Mutational analysis of a minibinder against a nucleotidyltransferase domain protein

The target is a polymerase beta nucleotidyltransferase domain-containing protein.

Target sequence: MNMKYNLPDRVLRELSSFARKYSVMKIVLFGSRARGTNTERSDIDIAVYGGEFDQFYWEVKENIHSLLMFDIIQADAAISDELKQEIEKDGVTIYEKT

Starting binder sequence: QKTFEEELDEIIEERLNGGSLKTFIEKLMELKKKNPKLAKKYGPQKIYTRYLRKKRKRKKRKKKKKKKQ

Folding the sequences together gives this model.
């Protein structure tokens, strides 16, 4: 199993597939998994830019093949300055539309 | 007339009764278009929390019904 970005390969592929389906521009991993301080049970924290956010959100929540909790943030909406700094400092882009 | 919350709950119940995810999302988007101010107040996380609460209640009700049989 591929553990790139501290995520299973299947999760990475499915997030990318859902992102393409709903025209998402970029997904950035943040939080403990981006910092490498996570456990195997840690939430998956992603910031999502552009696209049809609500559709992407529900697709992930209902259909992703993972038992982990996804914390999905609409990053091009209003978010706190603290969260913006965390994403900028520690964030790892895991999907970007070419 | 039905409130936003009443329509939302009906959409959730339909999903839990076996309706498709596609239909669920379409109805949610339609409801949010009809009520833009309330849609802004009810972000996806709040709707998901409400969905999970109803899903848990439904499981408890089915479990109790099976025990009575």
């Amino acid at each position: 199993m591929n553990m790139k970005y501290n995520l299973p390969d299947r999760v990475l592929r499915e997030l990318s597939s859902f992102a393409r389906k709903y025209s998402v521009m970029k997904i950035v991993l943040f939080g403990s998994r981006a910092r490498g301080t996570n456990t195997e049970r840690s939430d998956i924290d992603i910031a999502v830019y552009g696209g049809e956010f609500d559709q992407f959100y529900w697709e992930v929540k209902e259909n992703i093949h993972s038992l982990l909790m996804f914390d999905i943030i609409q990053a091009d909406a209003a978010i706190s300055d603290e969260l913006k700094q965390e994403i900028e400092k520690d964030g790892v882009t895991i999907y970007e539309k070419t | 007339q039905k409130t936003f919350e009443e329509e939302l709950d009906e959409i959730i119940e339909e999903r839990l009764n076996g309706g498709s995810l596609k239909t669920f999302i379409e109805k949610l988007m339609e409801l949010k278009k009809k009520n833009p101010k309330l849609a802004k107040k009810y972000g996806p996380q709040k709707i998901y929390t409400r969905y999970l609460r109803k899903k848990r209640k439904r499981k408890k009700r089915k479990k109790k019904k099976k025990k009575k049989q």

All structures and binding outcomes described here are computed predictions, not experimental measurements.

1. I47F+Y48D is predicted to destabilize the complex severely relative to the starting design, which serves as the baseline. Binder Tyr48 lies against target Tyr57, Trp58 and Lys61, whereas its helix 4 neighbour Ile47 only grazes Trp58. The mutant cannot be placed reliably on the target. Exchanging a broad ring for a short carboxylate probably suits this aromatic surface poorly, although the bulkier Phe47 may contribute.

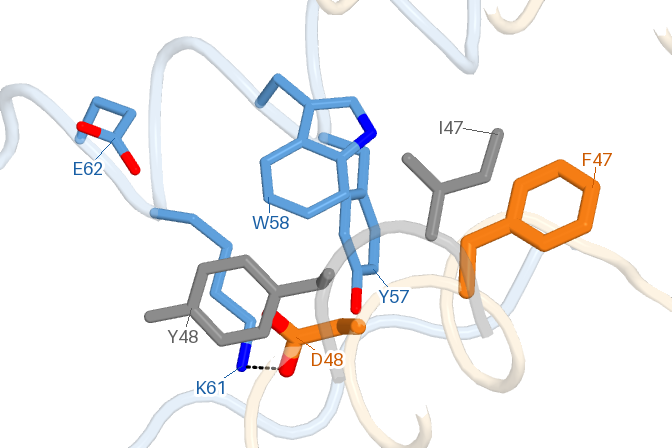
I47F+Y48D beside target Tyr57, Trp58, Lys61 and Glu62, with old side chains gray, new ones orange and target residues blue. Here and below, any dashes link polar atoms that lie close in one sampled model; a bond that most other predictions lack is treated as absent in the text.

2. For K32I+Y51L, the prediction is a large destabilization, with no dependable binding mode. In the baseline, binder Lys32 on helix 2 forms a salt bridge with target Asp54, and Tyr51 on helix 4 touches target Trp58 and hydrogen bonds to Glu62. Aliphatic side chains can make neither polar interaction, which may explain the result.

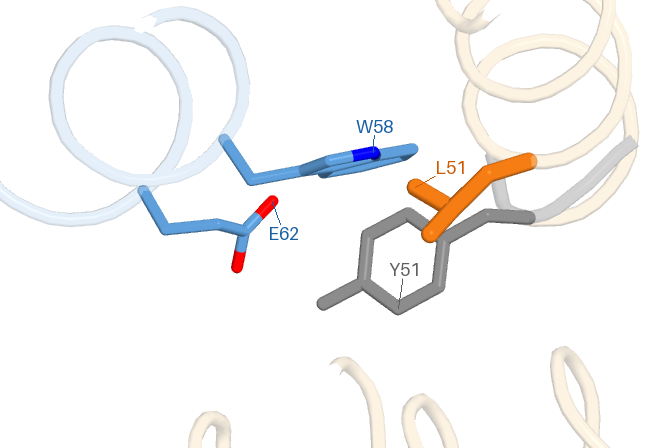
Y51L with target Trp58 and Glu62.

3. R15K+K32L is predicted to leave stability essentially unchanged, and is not adopted. On binder helix 1, Lys15 preserves the salt bridge that arginine makes with target Glu62. Leu32 gives up the bridge to target Asp54, and binder Pro44 loses contact with target Phe53. The Asp54 bridge thus appears dispensable, which casts suspicion on Y51L in mutant 2.

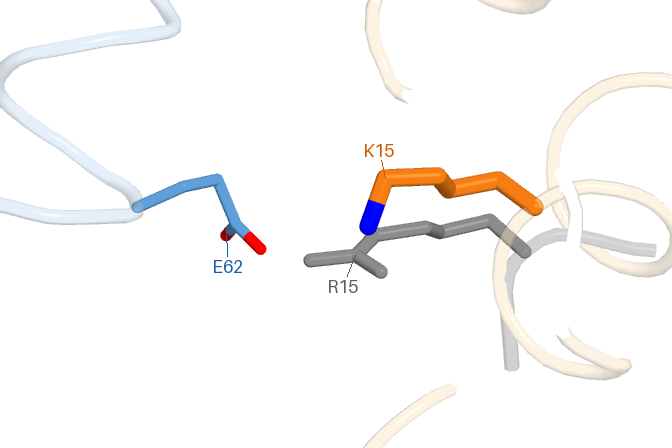
R15K with target Glu62.

4. R15Y+Y48Q is predicted to destabilize the complex. Binder Tyr15 touches and hydrogen bonds to target Glu62, but the charge pair is gone. Gln48 still meets target Tyr57, Trp58 and Lys61, adding a hydrogen bond to Tyr57. Elsewhere, binder Pro44 gains contact with target Asp54, while Leu28 parts from target Trp58. The new interactions seemingly cannot make up for losing the charge, the ring or both.

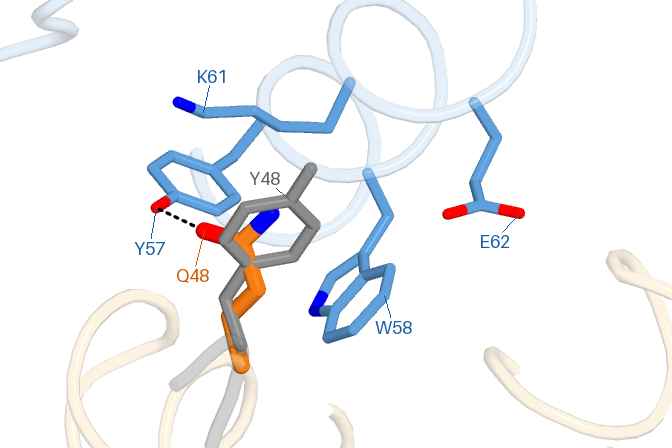
Y48Q among target Tyr57, Trp58, Lys61 and Glu62.

5. L28M+K32E+Y51Q is predicted to destabilize the complex greatly, leaving the binder's position uncertain. The mutations alter two binder residues that touch target Trp58, Leu28 and Tyr51, and put a negative charge where Lys32 pairs with target Asp54. Repulsion and poorer packing are both plausible causes.

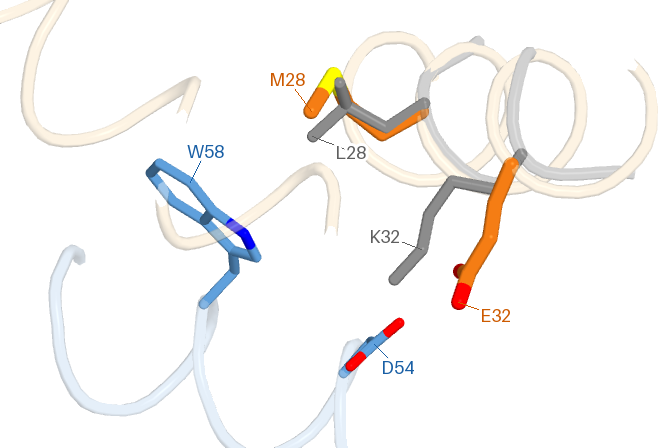
L28M+K32E overlaid on the baseline pose, with target Asp54 and Trp58.

6. Q45E+Y51K is predicted to stabilize the complex and becomes the baseline. Binder Lys51 forms a salt bridge with target Glu62 in place of the tyrosine's hydrogen bond and packing. Glu45 rests against target Tyr57, to which glutamine makes a hydrogen bond, and binder Pro44 gains contact with target Asp54. A second positive partner for Glu62, alongside binder Arg15, is a likely benefit, but neither mutation is tested alone.

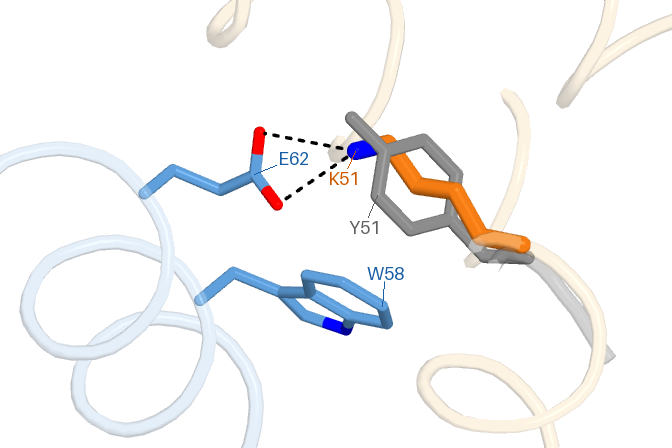
Y51K with target Trp58 and Glu62.

7. A large destabilization is predicted for I25S+E45W+Y48Q, whose bound arrangement is unresolved. In the baseline, binder Ile25 on helix 2 covers target Gln55 and Trp58, a role for which serine is probably too small and polar. Trp45 adds bulk near target Tyr57, and Y48Q again removes a ring, so the blame cannot be apportioned.

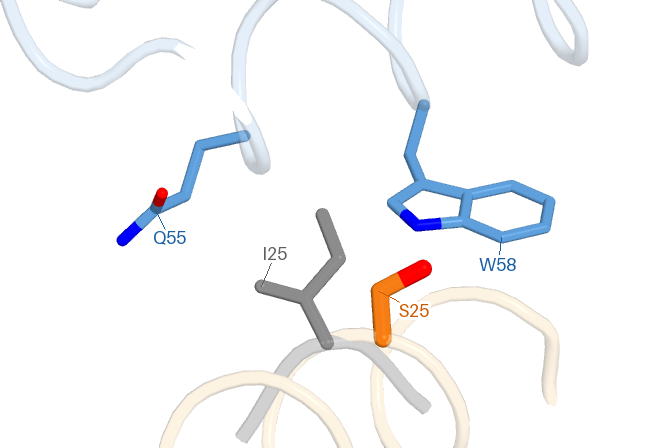
I25S superimposed on the baseline pose, with target Gln55 and Trp58.

8. With I25M+Q69N, the complex is predicted to be stabilized, and both mutations are carried forward. Binder Met25 contacts target Gln55 and Trp58 as isoleucine does, while binder Met29 loses its contact with target Asp54. Position 69, at the binder's end, has no lasting contact in either form. Flexible methionine may fit the surface better, though the contacts alone do not explain the gain.

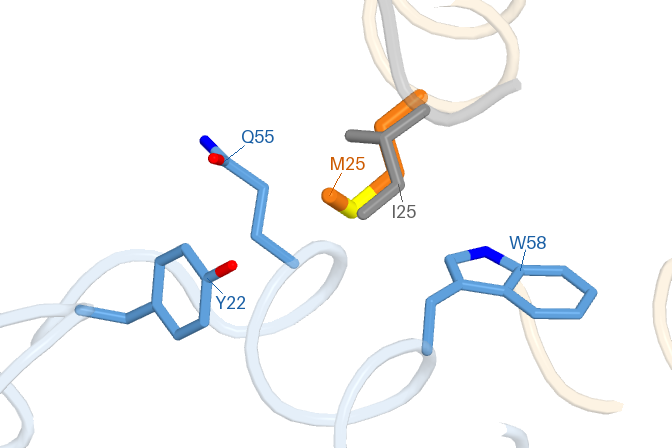
I25M with target Tyr22, Gln55 and Trp58.

9. F24M+L28F is predicted to destabilize the complex strongly. Both helix 2 positions still touch target Trp58, and binder Lys51 even gains contact with it, so no lost interaction accounts for the result. Moving the aromatic ring one helical turn may spoil the fit around the tryptophan or within the binder itself.

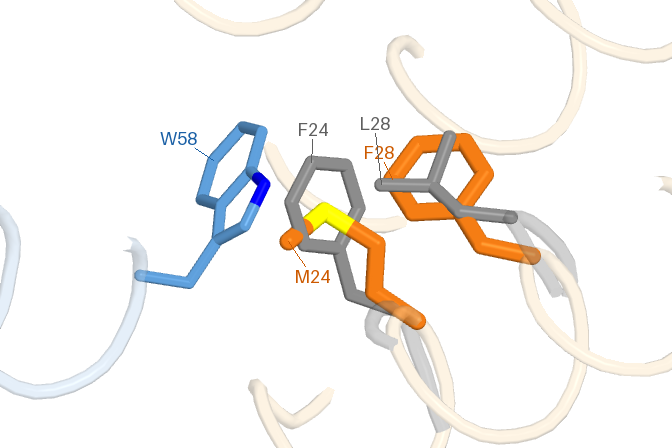
F24M+L28F around target Trp58.

10. L28H+Y48F+K51H brings a large predicted destabilization and no trustworthy bound structure. His28 puts a polar ring where binder Leu28 meets target Trp58, and the mostly neutral His51 is unlikely to sustain the salt bridge to target Glu62. Binder Phe48 lacks only the tyrosine hydroxyl, whose importance cannot be judged in this company.

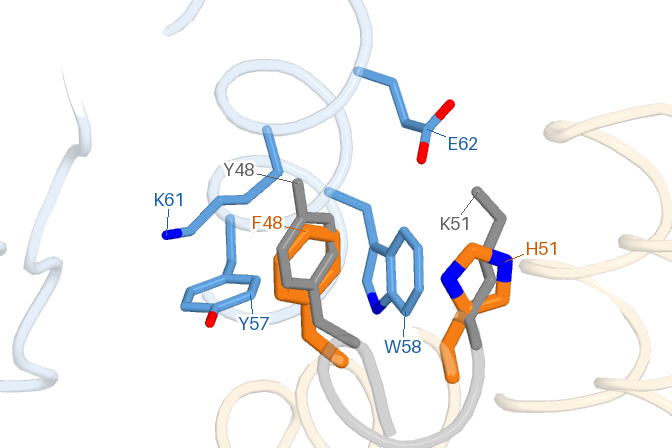
Y48F+K51H with target Tyr57, Trp58, Lys61 and Glu62.

11. I47V+K51R is predicted to destabilize the complex sharply, and the binder finds no reliable placement. In the baseline, binder Ile47 rests on target Trp58 and Lys51 pairs with target Glu62. Valine removes a single carbon and arginine keeps the charge, suggesting that exact size and shape matter at one or both positions.

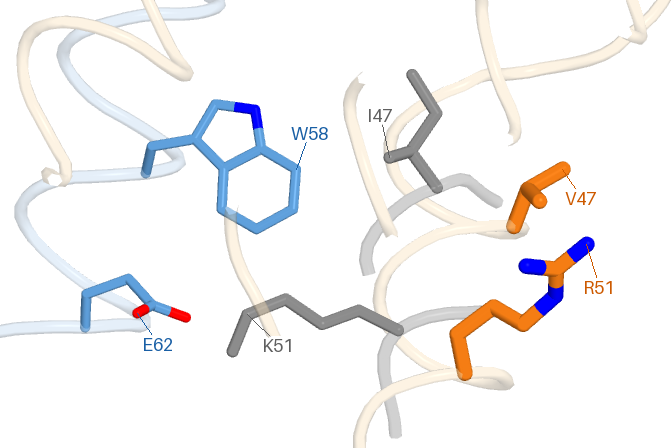
I47V+K51R overlaid on the baseline pose, with target Trp58 and Glu62.

12. M29I+E30A+K65P is predicted to stabilize the complex, giving a new baseline. On binder helix 2, Ile29 settles against target Gln55, which methionine only brushes. Binder positions 30 and 65 have no persistent target contact before or after. The added packing is the most visible explanation, although helix-favoring Ala30 or the loop proline could act indirectly.

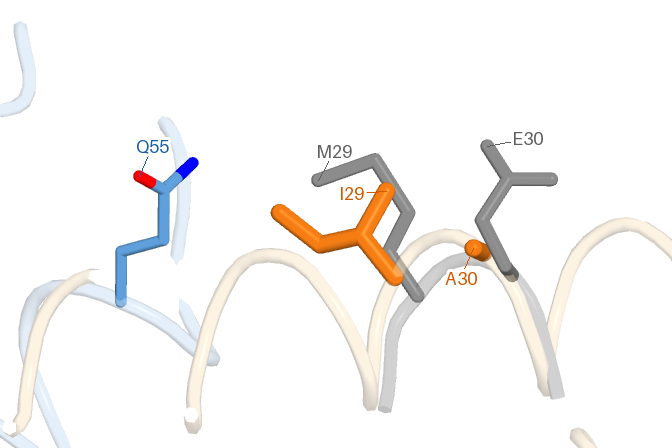
M29I+E30A with target Gln55.

13. The prediction for M25L+K64G is a destabilized complex. Binder Leu25 retains the contacts with target Gln55 and Trp58, but binder Pro44 no longer reaches Trp58. Loop position 64 does not engage the target with either residue. Together with mutant 8, this hints that unbranched methionine fits position 25 better than branched side chains, though both comparisons include a second mutation.

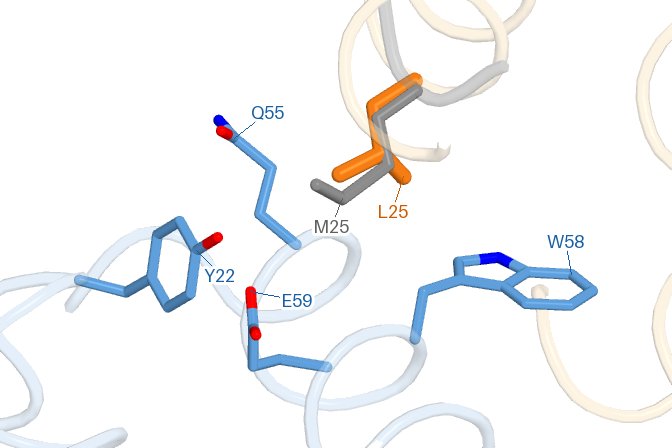
M25L with target Tyr22, Gln55, Trp58 and Glu59.

14. T3S+G43P is predicted to destabilize the complex severely, with no well-defined binding mode. Neither binder loop residue steadily touches the target in the baseline, so the effect is presumably indirect. Gly43 immediately precedes Pro44 and helix 4, and a rigid proline there may prevent the backbone from presenting that helix to the target.

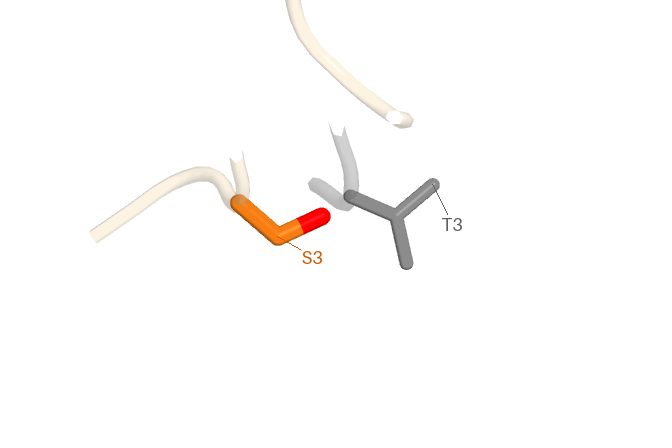
T3S superimposed on the baseline pose, with no target residue near enough to draw.

15. Y42F+L52Q is predicted to have little effect on stability, so the baseline stands. Binder positions 42, in a loop, and 52, on helix 4, make no sustained target contact in either design. Binder Glu45 loses its contact with target Tyr57, which suggests that this interaction contributes little.

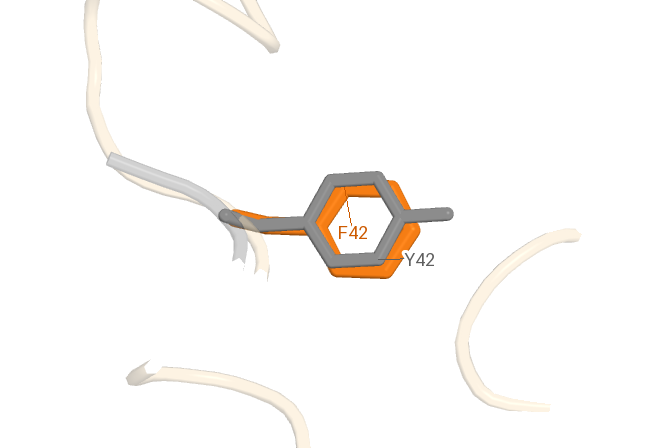
Y42F, with no target residue close enough to show.

16. F24T+R58W is predicted to destabilize the complex greatly, and no credible bound arrangement emerges. In the baseline, binder Phe24 lies against target Trp58, whereas the binder's own Arg58 has no steady target partner. Loss of the large nonpolar ring is the likelier cause, consistent with mutant 9, but is not isolated.

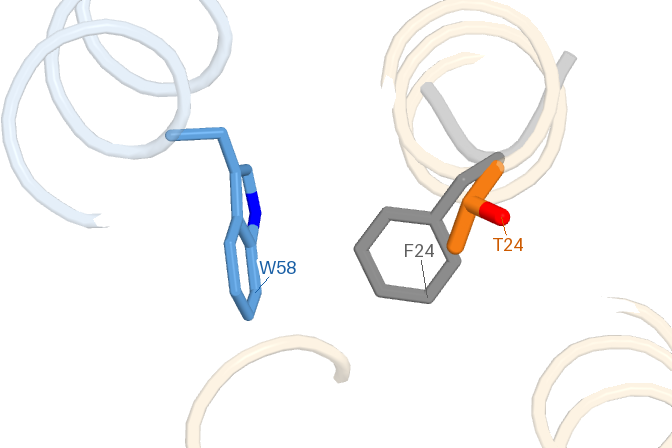
F24T overlaid on the baseline pose, with target Trp58.

The best design is mutant 12, which carries I25M+M29I+E30A+Q45E+Y51K+K65P+Q69N. It is predicted to form a far more stable complex than the starting design, and its interface is modelled with confidence.

Final binder sequence: QKTFEEELDEIIEERLNGGSLKTFMEKLIALKKKNPKLAKKYGPEKIYTRKLRKKRKRKKRKKKPKKKN

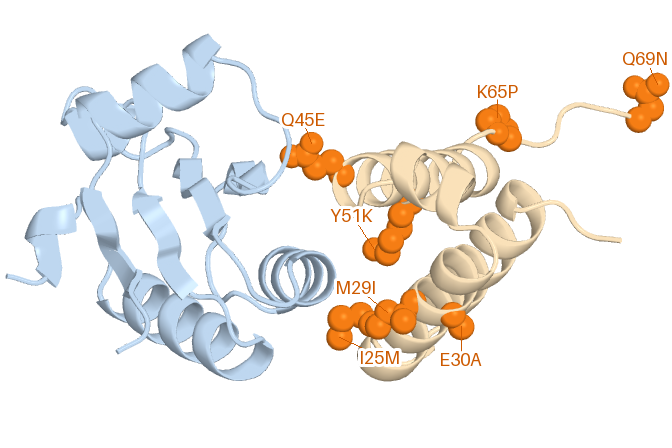
The final complex, with the target pale blue, the binder pale orange and side chains that differ from the start as orange spheres.

The predictions favor, above all, a closely fitted, largely nonpolar shell around target Trp58. Binder Leu21, Phe24, Met25 and Leu28 supply it from helix 2, and Pro44, Ile47, Tyr48 and Lys51 from helix 4. Tyrosine at position 48 also spans target Tyr57 and Lys61, while Pro44 reaches target Phe53, Asp54 and Tyr57. Methionine at 25 and isoleucine at 29 are the favored cover for target Gln55.

Target Glu62 appears to prefer positive partners, with arginine or lysine at binder position 15 and lysine at 51. The contacts of binder Lys32 with target Asp54 and of Glu45 with target Tyr57 seem more expendable. The predictions disfavor small or polar replacements at binder positions 24, 25, 28 and 48, rearranged bulk around Trp58, an acidic residue facing Asp54, and proline in place of binder Gly43. Because every mutant combines several mutations, each of these preferences remains an inference.